Nanobody variants against a Clostridium YopX domain protein

The target is a YopX protein domain-containing protein from Clostridium, modelled with this sequence: MISFKTMWEDVSGLITREEIDDIEIIEKYKDGFVVRHSEGNCFVNKNDFIDVWCNILYFKEMPKNQIFNGPRESFKYVYAVMKNLPYIKDNAEVIRLVE

The site is largely helical, mixing exposed hydrophobic side chains with polar ones, and is bordered by loops and both ends of the chain.

The starting binder is a 126-residue nanobody: QVQLQESGGGLVQPGGSLRLSCAASGFTDDEYLEYWVRQAPEKGLEWVSTILPYSFITYYKDSVKGRFTVSRDNAKNTLYLQMNSLKPEDAAQYYCAKINILDLTRSPDRVDADYRGQGTQVTVSS

Co-folded model of the target and the binder:
Amino acid sequence: MISFKTMWEDVSGLITREEIDDIEIIEKYKDGFVVRHSEGNCFVNKNDFIDVWCNILYFKEMPKNQIFNGPRESFKYVYAVMKNLPYIKDNAEVIRLVE
Amino acid sequence: QVQLQESGGGLVQPGGSLRLSCAASGFTDDEYLEYWVRQAPEKGLEWVSTILPYSFITYYKDSVKGRFTVSRDNAKNTLYLQMNSLKPEDAAQYYCAKINILDLTRSPDRVDADYRGQGTQVTVSS
């Protein structure tokens, strides 16, 4: 099973290798990264990844409604990154761990 | 030195309300998932509620949904459980618990914890 620590290392690798096409990451920090957007830049925090990861672990999935209409604007950027991980399955309604 | 201290328990009539508090000290809460669990006499531990550390998304055992509300005050480093419409089956020793979220590989056994307080007793008289 994949720990958050391993997932966060994998995310860092995706960013370093520029394997995330849906968003433009312009700065990378130890605890987050900055995404360029036409209406202003957004800081995406490691803590946003923690919350999304916990939701996936707790229900084995995260509803896209909570991502796009949920409590945090940054969740859509968390999704844009996480869908590139090999152990994340992405479909129309949810993201989940591959079994 | 880390510490969890539950309070707010007591004796209440059916239909009554109580608010439990759990004061935490010595923790960095950024790395912990927080739970409420309870134990009735001669029963095992039972998960009650969880709150996510940053978004505050909440989860509840089915039998308490709509009656209990978990919440957190980050400034006071305190976890709360508001219990309304209490029933005799809610009588138990209530504990707050923390588990390290960064090392989790799947949903925790919902009663398993790295840290748990001494608990506070909730008694519902008939």
């Amino acid at each position: 099973m994949i720990s958050f620590k391993t997932m966060w290392e994998d995310v860092s690798g995706l960013i370093t290798r520029e394997e995330i096409d849906d968003i433009e990451i312009i700065e990378k920090y130890k605890d987050g990264f900055v995404v360029r957007h036409s209406e202003g830049n957004c800081f995406v925090n490691k803590n946003d990844f923690i919350d999304v990861w916990c939701n996936i672990l707790y229900f084995k999935e995260m509803p896209k409604n909570q991502i796009f209409n949920g409590p945090r604007e940054s969740f859509k950027y968390v999704y844009a990154v996480m869908k590139n991980l090999p152990y994340i399955k992405d479909n129309a309604e949810v993201i989940r761990l591959v079994e | 030195q880390v510490q969890l201290q539950e309070s707010g328990g007591g004796l209440v009539q059916p239909g009554g309300s109580l608010r439990l508090s759990c004061a935490a000290s010595g923790f960095t809460d950024d790395e912990y998932l927080e739970y409420w669990v309870r134990q009735a006499p001669e029963k095992g531990l039972e998960w009650v509620s969880t709150i996510l550390p940053y978004s505050f998304i909440t989860y509840y055992k089915d039998s308490v949904k709509g009656r209990f509300t978990v919440s957190r005050d980050n400034a006071k480093n305190t976890l709360y459980l508001q219990m309304n419409s209490l029933k005799p089956e809610d009588a138990a020793q209530y504990y707050c618990a923390k588990i390290n979220i960064l090392d989790l590989t799947r949903s925790p056994d919902r009663v398993d914890a790295d840290y748990r307080g001494q608990g506070t007793q909730v008694t519902v008289s008939s």

Numbering is sequential along each chain rather than by an antibody scheme, and all mutations are in the binder. However plausible they look, the structures and binding effects here are computed, not measured.

1. The binder with p.Asp30Ile + p.Tyr54Leu is predicted to roughly match the starting design, which is retained. Position 30 in CDR1 has no steady contact either way. In CDR2, Leu54 keeps the tyrosine's contact with target Asn47 and backbone hydrogen bond to Asp51, but loses target Ile50 and Arg72. Rearranged packing around target Tyr58 and Phe59 may compensate.

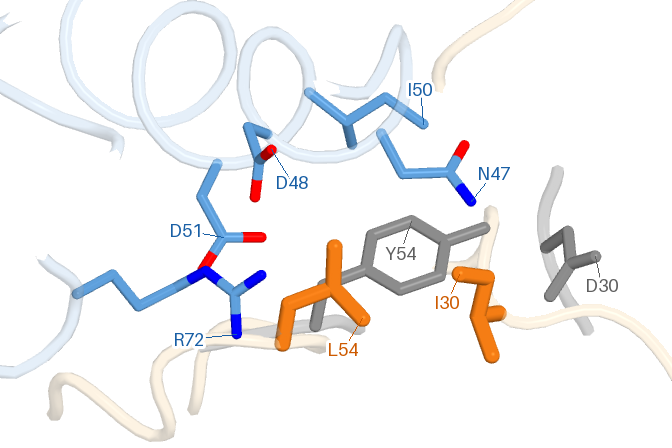
Close-up of p.Asp30Ile + p.Tyr54Leu, with old side chains gray, new ones orange, and target residues including Asn47, Ile50, Asp51 and Arg72 blue. Each close-up shows one of several predicted models, with close polar atoms joined by dashes; the text goes by what most predictions agree on, which may be fewer bonds.

2. Predicted engagement of the target by the p.Leu52Tyr + p.Asp103Gly variant wanes, and the pair is dropped. Beforehand, Leu52 in CDR2 rests against target Cys54, while Asp103 in CDR3 only grazes target Ser3. The variant cannot be placed reliably, so crowding by the tyrosine and loosening of the loop by the glycine remain conjectures.

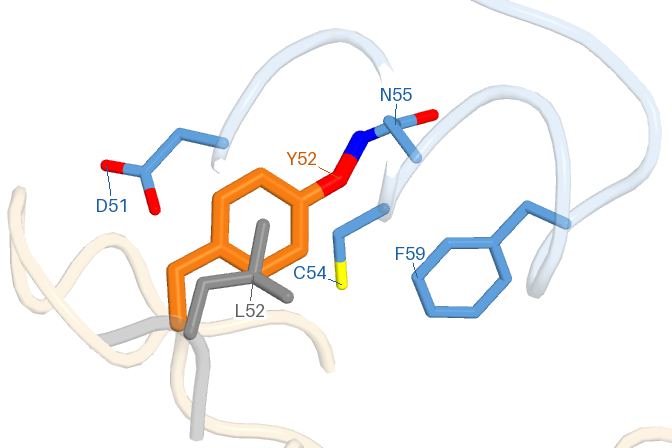
The p.Leu52Tyr mutation with target Asp51, Cys54, Asn55 and Phe59.

3. The p.Tyr54Arg + p.Ser55Tyr variant looks like a worse binder in the model than the start, which stays. Arg54 holds on only to target Asn47. Tyr55 reaches target Asp48 and Arg72, but gives up the serine's hydrogen bonds to target Asp51. Neither CDR2 position now hydrogen-bonds to that aspartate, a likely source of the loss.

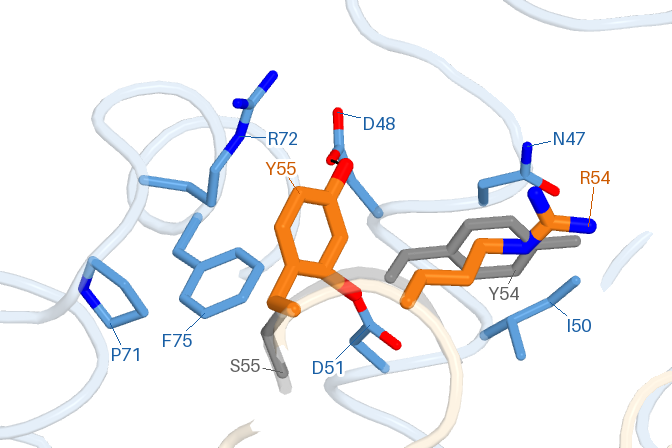
The p.Tyr54Arg + p.Ser55Tyr mutations with target Asn47, Asp48, Asp51 and Arg72.

4. According to the structural model, p.Ser55Lys + p.Arg110Phe greatly decreases binding, and neither mutation is kept. Ser55 had been hydrogen-bonded to target Asp51, whereas Arg110 in CDR3 had no steady partner. Lysine might seem a natural match for an aspartate, but could be too long here. Without a dependable bound structure, the cause stays open.

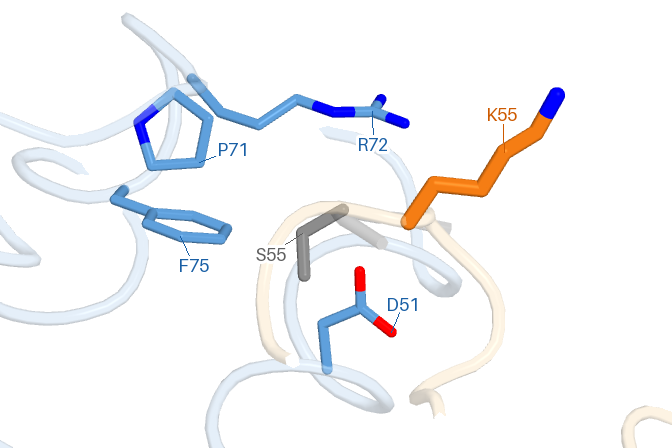
The p.Ser55Lys mutation, with the variant laid onto the earlier pose, beside target Asp51, Pro71, Arg72 and Phe75.

5. The binder with p.Ser55Asp + p.Leu104Arg is computed to be about level with the start and does not replace it. Asp55 puts a like charge near target Asp51, yet keeps the backbone hydrogen bond and meets target Arg72 and Phe75, which may offset the repulsion. In CDR3, Leu104 lay against target Leu57, which the arginine merely brushes.

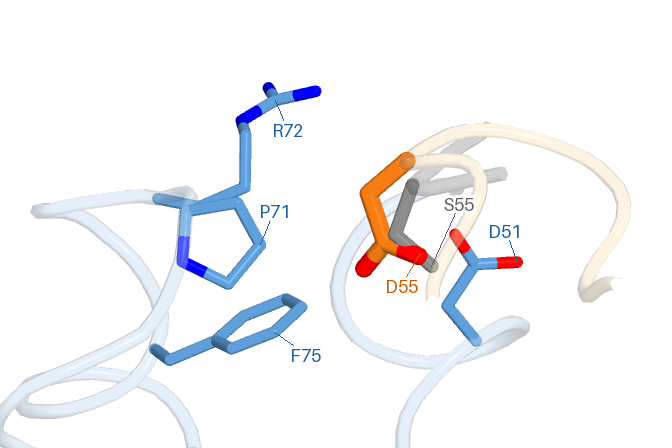
The p.Ser55Asp mutation with target Asp51, Pro71, Arg72 and Phe75.

6. Modelled engagement by the p.Thr50Met + p.Thr105Phe variant persists essentially unchanged, so the start stands. Met50 in CDR2 reaches target Tyr58 and Phe59, where threonine had no steady contact, but binder Trp47 and Tyr59 both leave Tyr58. Phe105 in CDR3 keeps target Met1 and loses Ser3. The packing seems mostly to be redistributed.

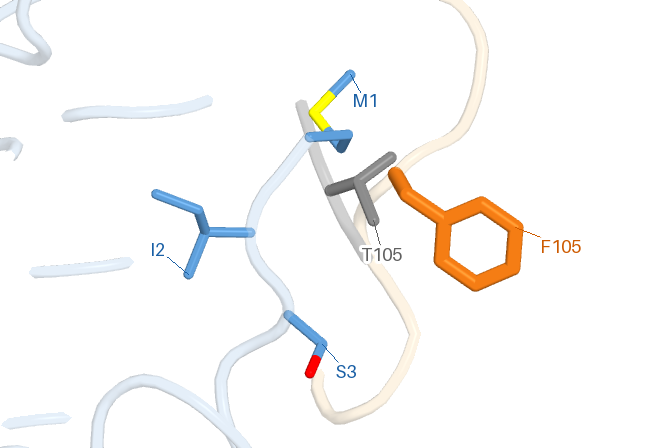
The p.Thr105Phe mutation with target Met1, Ile2 and Ser3.

7. The p.Tyr59Met variant looks like neither a better nor a worse predicted binder than the start, and is set aside. This CDR2 tyrosine hydrogen-bonds to target Asn55 and lies against Tyr58 and Phe59. Methionine touches target Asn55 and Phe59 without that bond, suggesting that a sizeable hydrophobic side chain suffices.

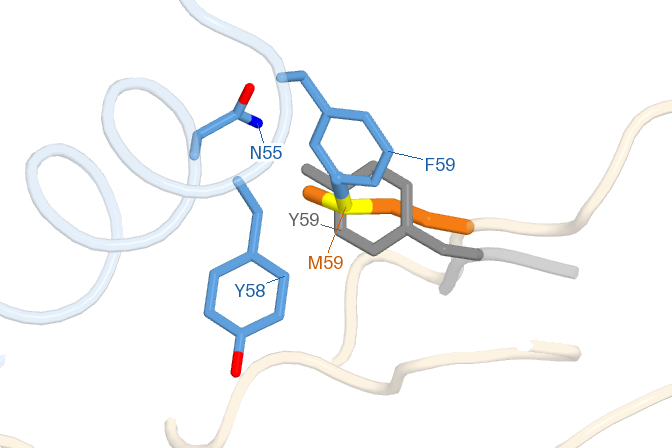
The p.Tyr59Met mutation with target Asn55, Tyr58 and Phe59.

8. In the structural model, p.Leu52Arg sharply decreases binding and is rejected. Leucine sat against target Cys54, and the arginine variant finds no convincing placement. As the only mutation, it shows that position 52 is sensitive, probably because a long, charged side chain is hard to bury against this helical surface.

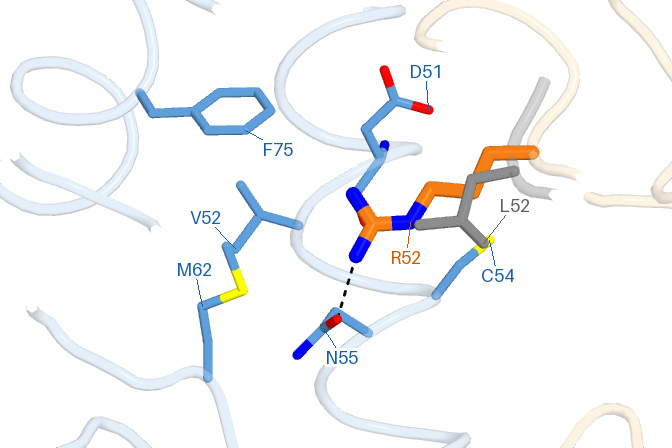
The p.Leu52Arg mutation with target Asp51, Cys54, Asn55, Met62 and Phe75.

9. The binder with p.Pro53Asn + p.Ser55Val is predicted to underperform the start, which remains the best design so far. Pro53 only skims target Ile50 and Asp51, though it may stiffen CDR2. Valine lacks the hydroxyl that Ser55 offers to target Asp51. Either loss could matter, but the variant's position is too uncertain to tell.

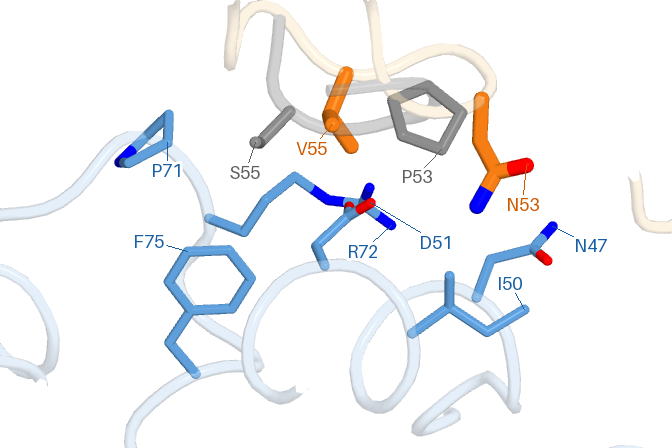
The p.Pro53Asn + p.Ser55Val mutations with target Ile50, Asp51, Arg72 and Phe75.

10. Predicted engagement by the p.Leu102Glu + p.Pro108Val variant intensifies greatly, making it the best design so far. Leu102 touched target Phe4 and paired backbone to backbone with Lys5. Glu102 still touches target Phe4 and hydrogen-bonds to the backbone of both residues, plausibly because a carboxylate suits exposed amide groups. Position 108 has no steady contact before or after, but removing proline could reshape CDR3, so the credit belongs to the pair.

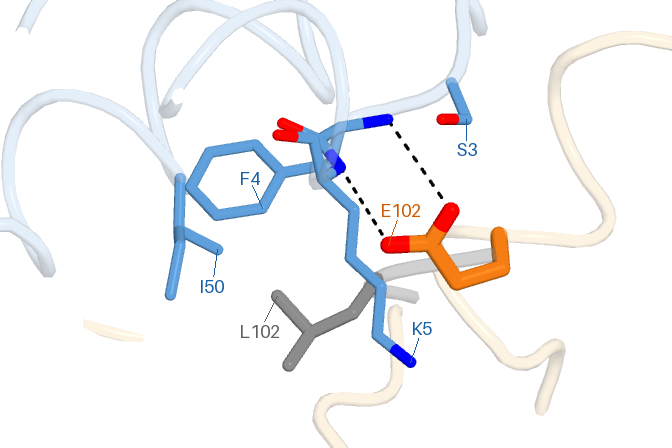
The p.Leu102Glu mutation with target Ser3, Phe4, Lys5 and Ile50.

11. The p.Glu31Ile + p.Glu102Asn variant looks about equal in modelled binding to the best design so far, and is not adopted. Either residue at CDR1 position 31 touches target Ile50. Asn102 rests against target Lys5 without the glutamate's hydrogen bonds. Unless Ile31 compensates, neither those bonds nor the negative charge appears essential.

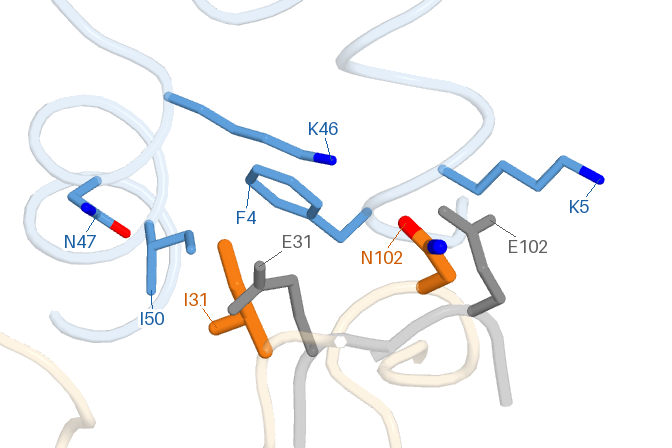
The p.Glu31Ile + p.Glu102Asn mutations, with the old binder laid onto the new pose, beside target Phe4, Lys5 and Ile50.

12. According to the model, p.Leu33Gln + p.Ile101Phe decreases binding by a wide margin, and both are discarded. Leu33 in CDR1 leaned on target Tyr58, which the polar glutamine hardly reaches. Ile101 in CDR3 fitted among target Phe4, Ile50 and Cys54, and phenylalanine loses Phe4. Both changes probably disturb hydrophobic packing, and a new hydrogen bond from binder Tyr59 to target Gln66 does not rescue the variant.

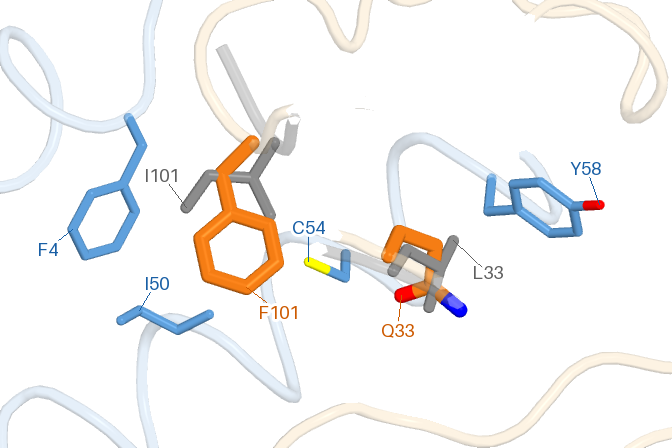
The p.Leu33Gln + p.Ile101Phe mutations with target Phe4, Ile50, Cys54 and Tyr58.

13. The binder with p.Leu52Arg + p.Arg110Trp is expected to fall far short of the best design so far, which is retained. In that design, Leu52 contacts target Asp51 and Asn55, while Arg110 lies along target Tyr58 and Phe59, with a backbone hydrogen bond to Tyr58. The variant yields no trustworthy complex. Arg52 alone was damaging in trial 8, so little can be concluded about tryptophan.

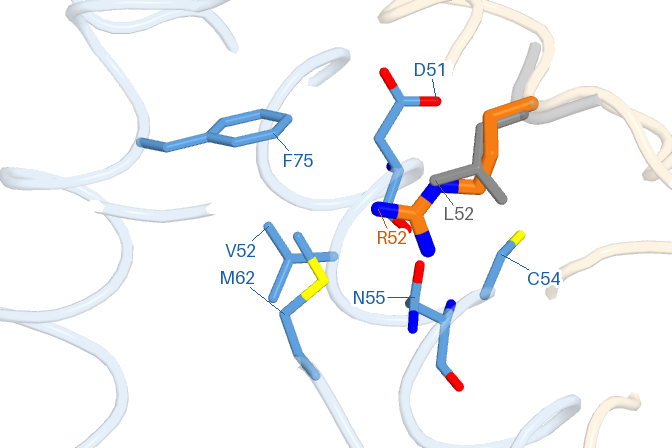
The p.Leu52Arg mutation, with the variant laid onto the earlier pose, beside target Asp51, Cys54 and Asn55.

14. Computed engagement by the p.Glu31Asp + p.Leu52Met variant strengthens, and both mutations are carried forward. Asp31 preserves the contact with target Ile50. Met52 sits more lightly than leucine, skimming target Asp51, Cys54, Asn55 and Phe59. Elsewhere, binder Thr50 gains a hydrogen bond to target Tyr58, Arg106 a backbone hydrogen bond to target Lys60, and Glu102 a contact with target Lys5. The benefit may come from the whole interface settling differently.

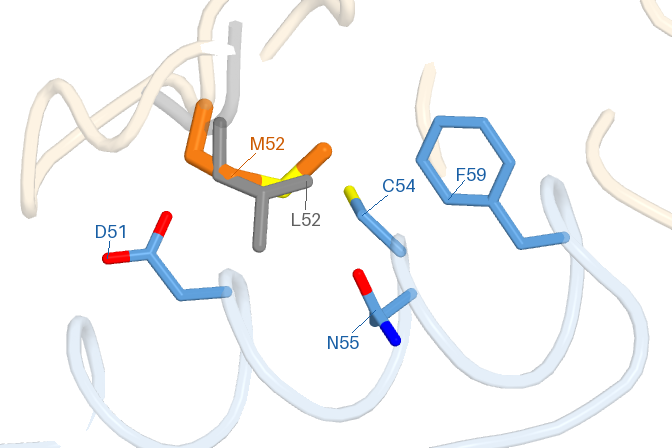
The p.Leu52Met mutation with target Asp51, Cys54, Asn55 and Phe59.

15. The p.Ser55Arg + p.Ile101Val variant looks like a much worse predicted binder than the best design so far, and is dropped. Arg55 keeps the backbone hydrogen bond to target Asp51 but loses the serine's side-chain bond and its contact with target Arg72. The shorter Val101 retains target Cys54 while losing Phe4 and Ile50. Lost hydrogen bonding and thinner packing may both contribute.

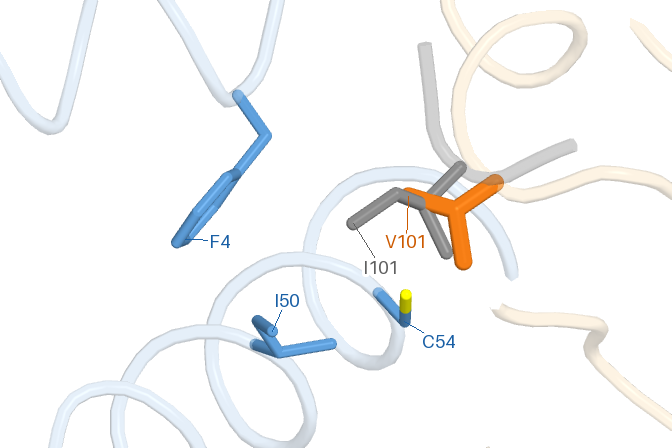
The p.Ile101Val mutation with target Phe4, Ile50 and Cys54.

16. According to the structural model, p.Phe56Gly increases binding, and it is kept. Phe56 in CDR2 had no steady target contact, and glycine only just reaches target Asp51. Binder Ser55 gains target Phe75, while Arg106 loses target Glu99. These contacts hardly explain the gain, though glycine may let the loop turn more comfortably.

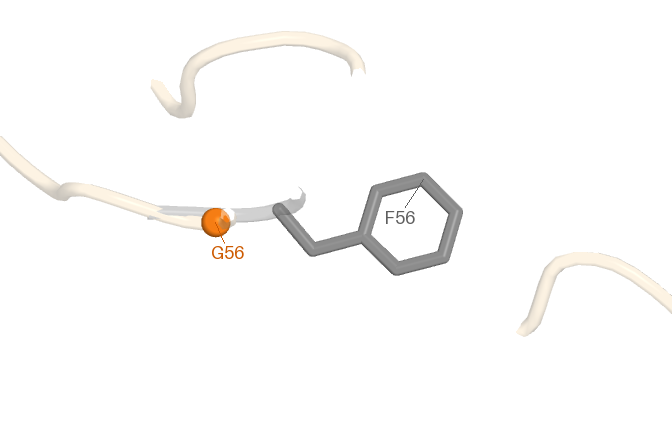
The p.Phe56Gly mutation, with no target residue close enough to be drawn.

The best design overall carries p.Glu31Asp + p.Leu52Met + p.Phe56Gly + p.Leu102Glu + p.Pro108Val. It is predicted to bind far better than the start, with a confidently modelled interface.

Its sequence is: QVQLQESGGGLVQPGGSLRLSCAASGFTDDDYLEYWVRQAPEKGLEWVSTIMPYSGITYYKDSVKGRFTVSRDNAKNTLYLQMNSLKPEDAAQYYCAKINIEDLTRSVDRVDADYRGQGTQVTVSS

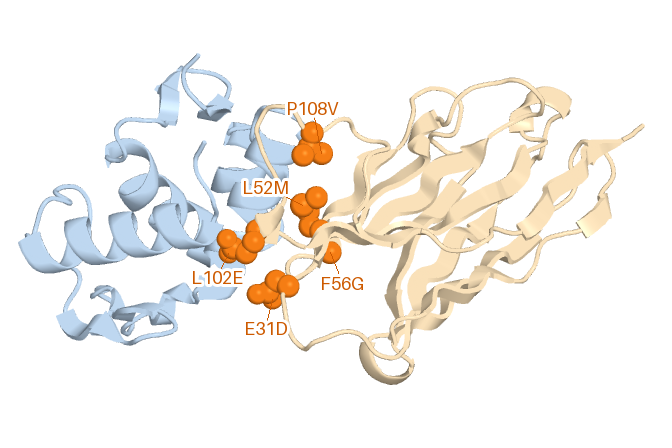
The whole final complex, with the target pale blue, the binder pale orange and side chains that differ from the start as orange spheres.

The predictions favor a binder that covers the target's hydrophobic helical surface with well-fitted side chains. Binder Ile101 sits among target Phe4, Ile50 and Cys54, and Leu104 covers target Cys54 and Leu57. Binder Leu33, Tyr35, Trp47, Thr50, Tyr59 and Arg110 surround the target's Tyr58 and Phe59, with methionine tolerated at binder position 59. The main polar anchor appears to be target Asp51, held by the backbone of binder Tyr54 and by the backbone and small hydroxyl side chain of Ser55.

Around that core, the predictions favor glycine at binder position 56, flexible, uncharged Met52 together with Asp31, and Glu102 together with Val108. CDR3 then reaches target Phe4 and Lys5 through Glu102, and target Lys60 through the backbones of Arg106 and Val108.

The clearest thing to avoid in the binder is arginine at 52. Tyrosine there, bulky or branched replacements for Ser55 other than aspartate, glutamine at 33, and a larger or smaller side chain at 101 also fare poorly in the predictions, although each appears only alongside a second mutation.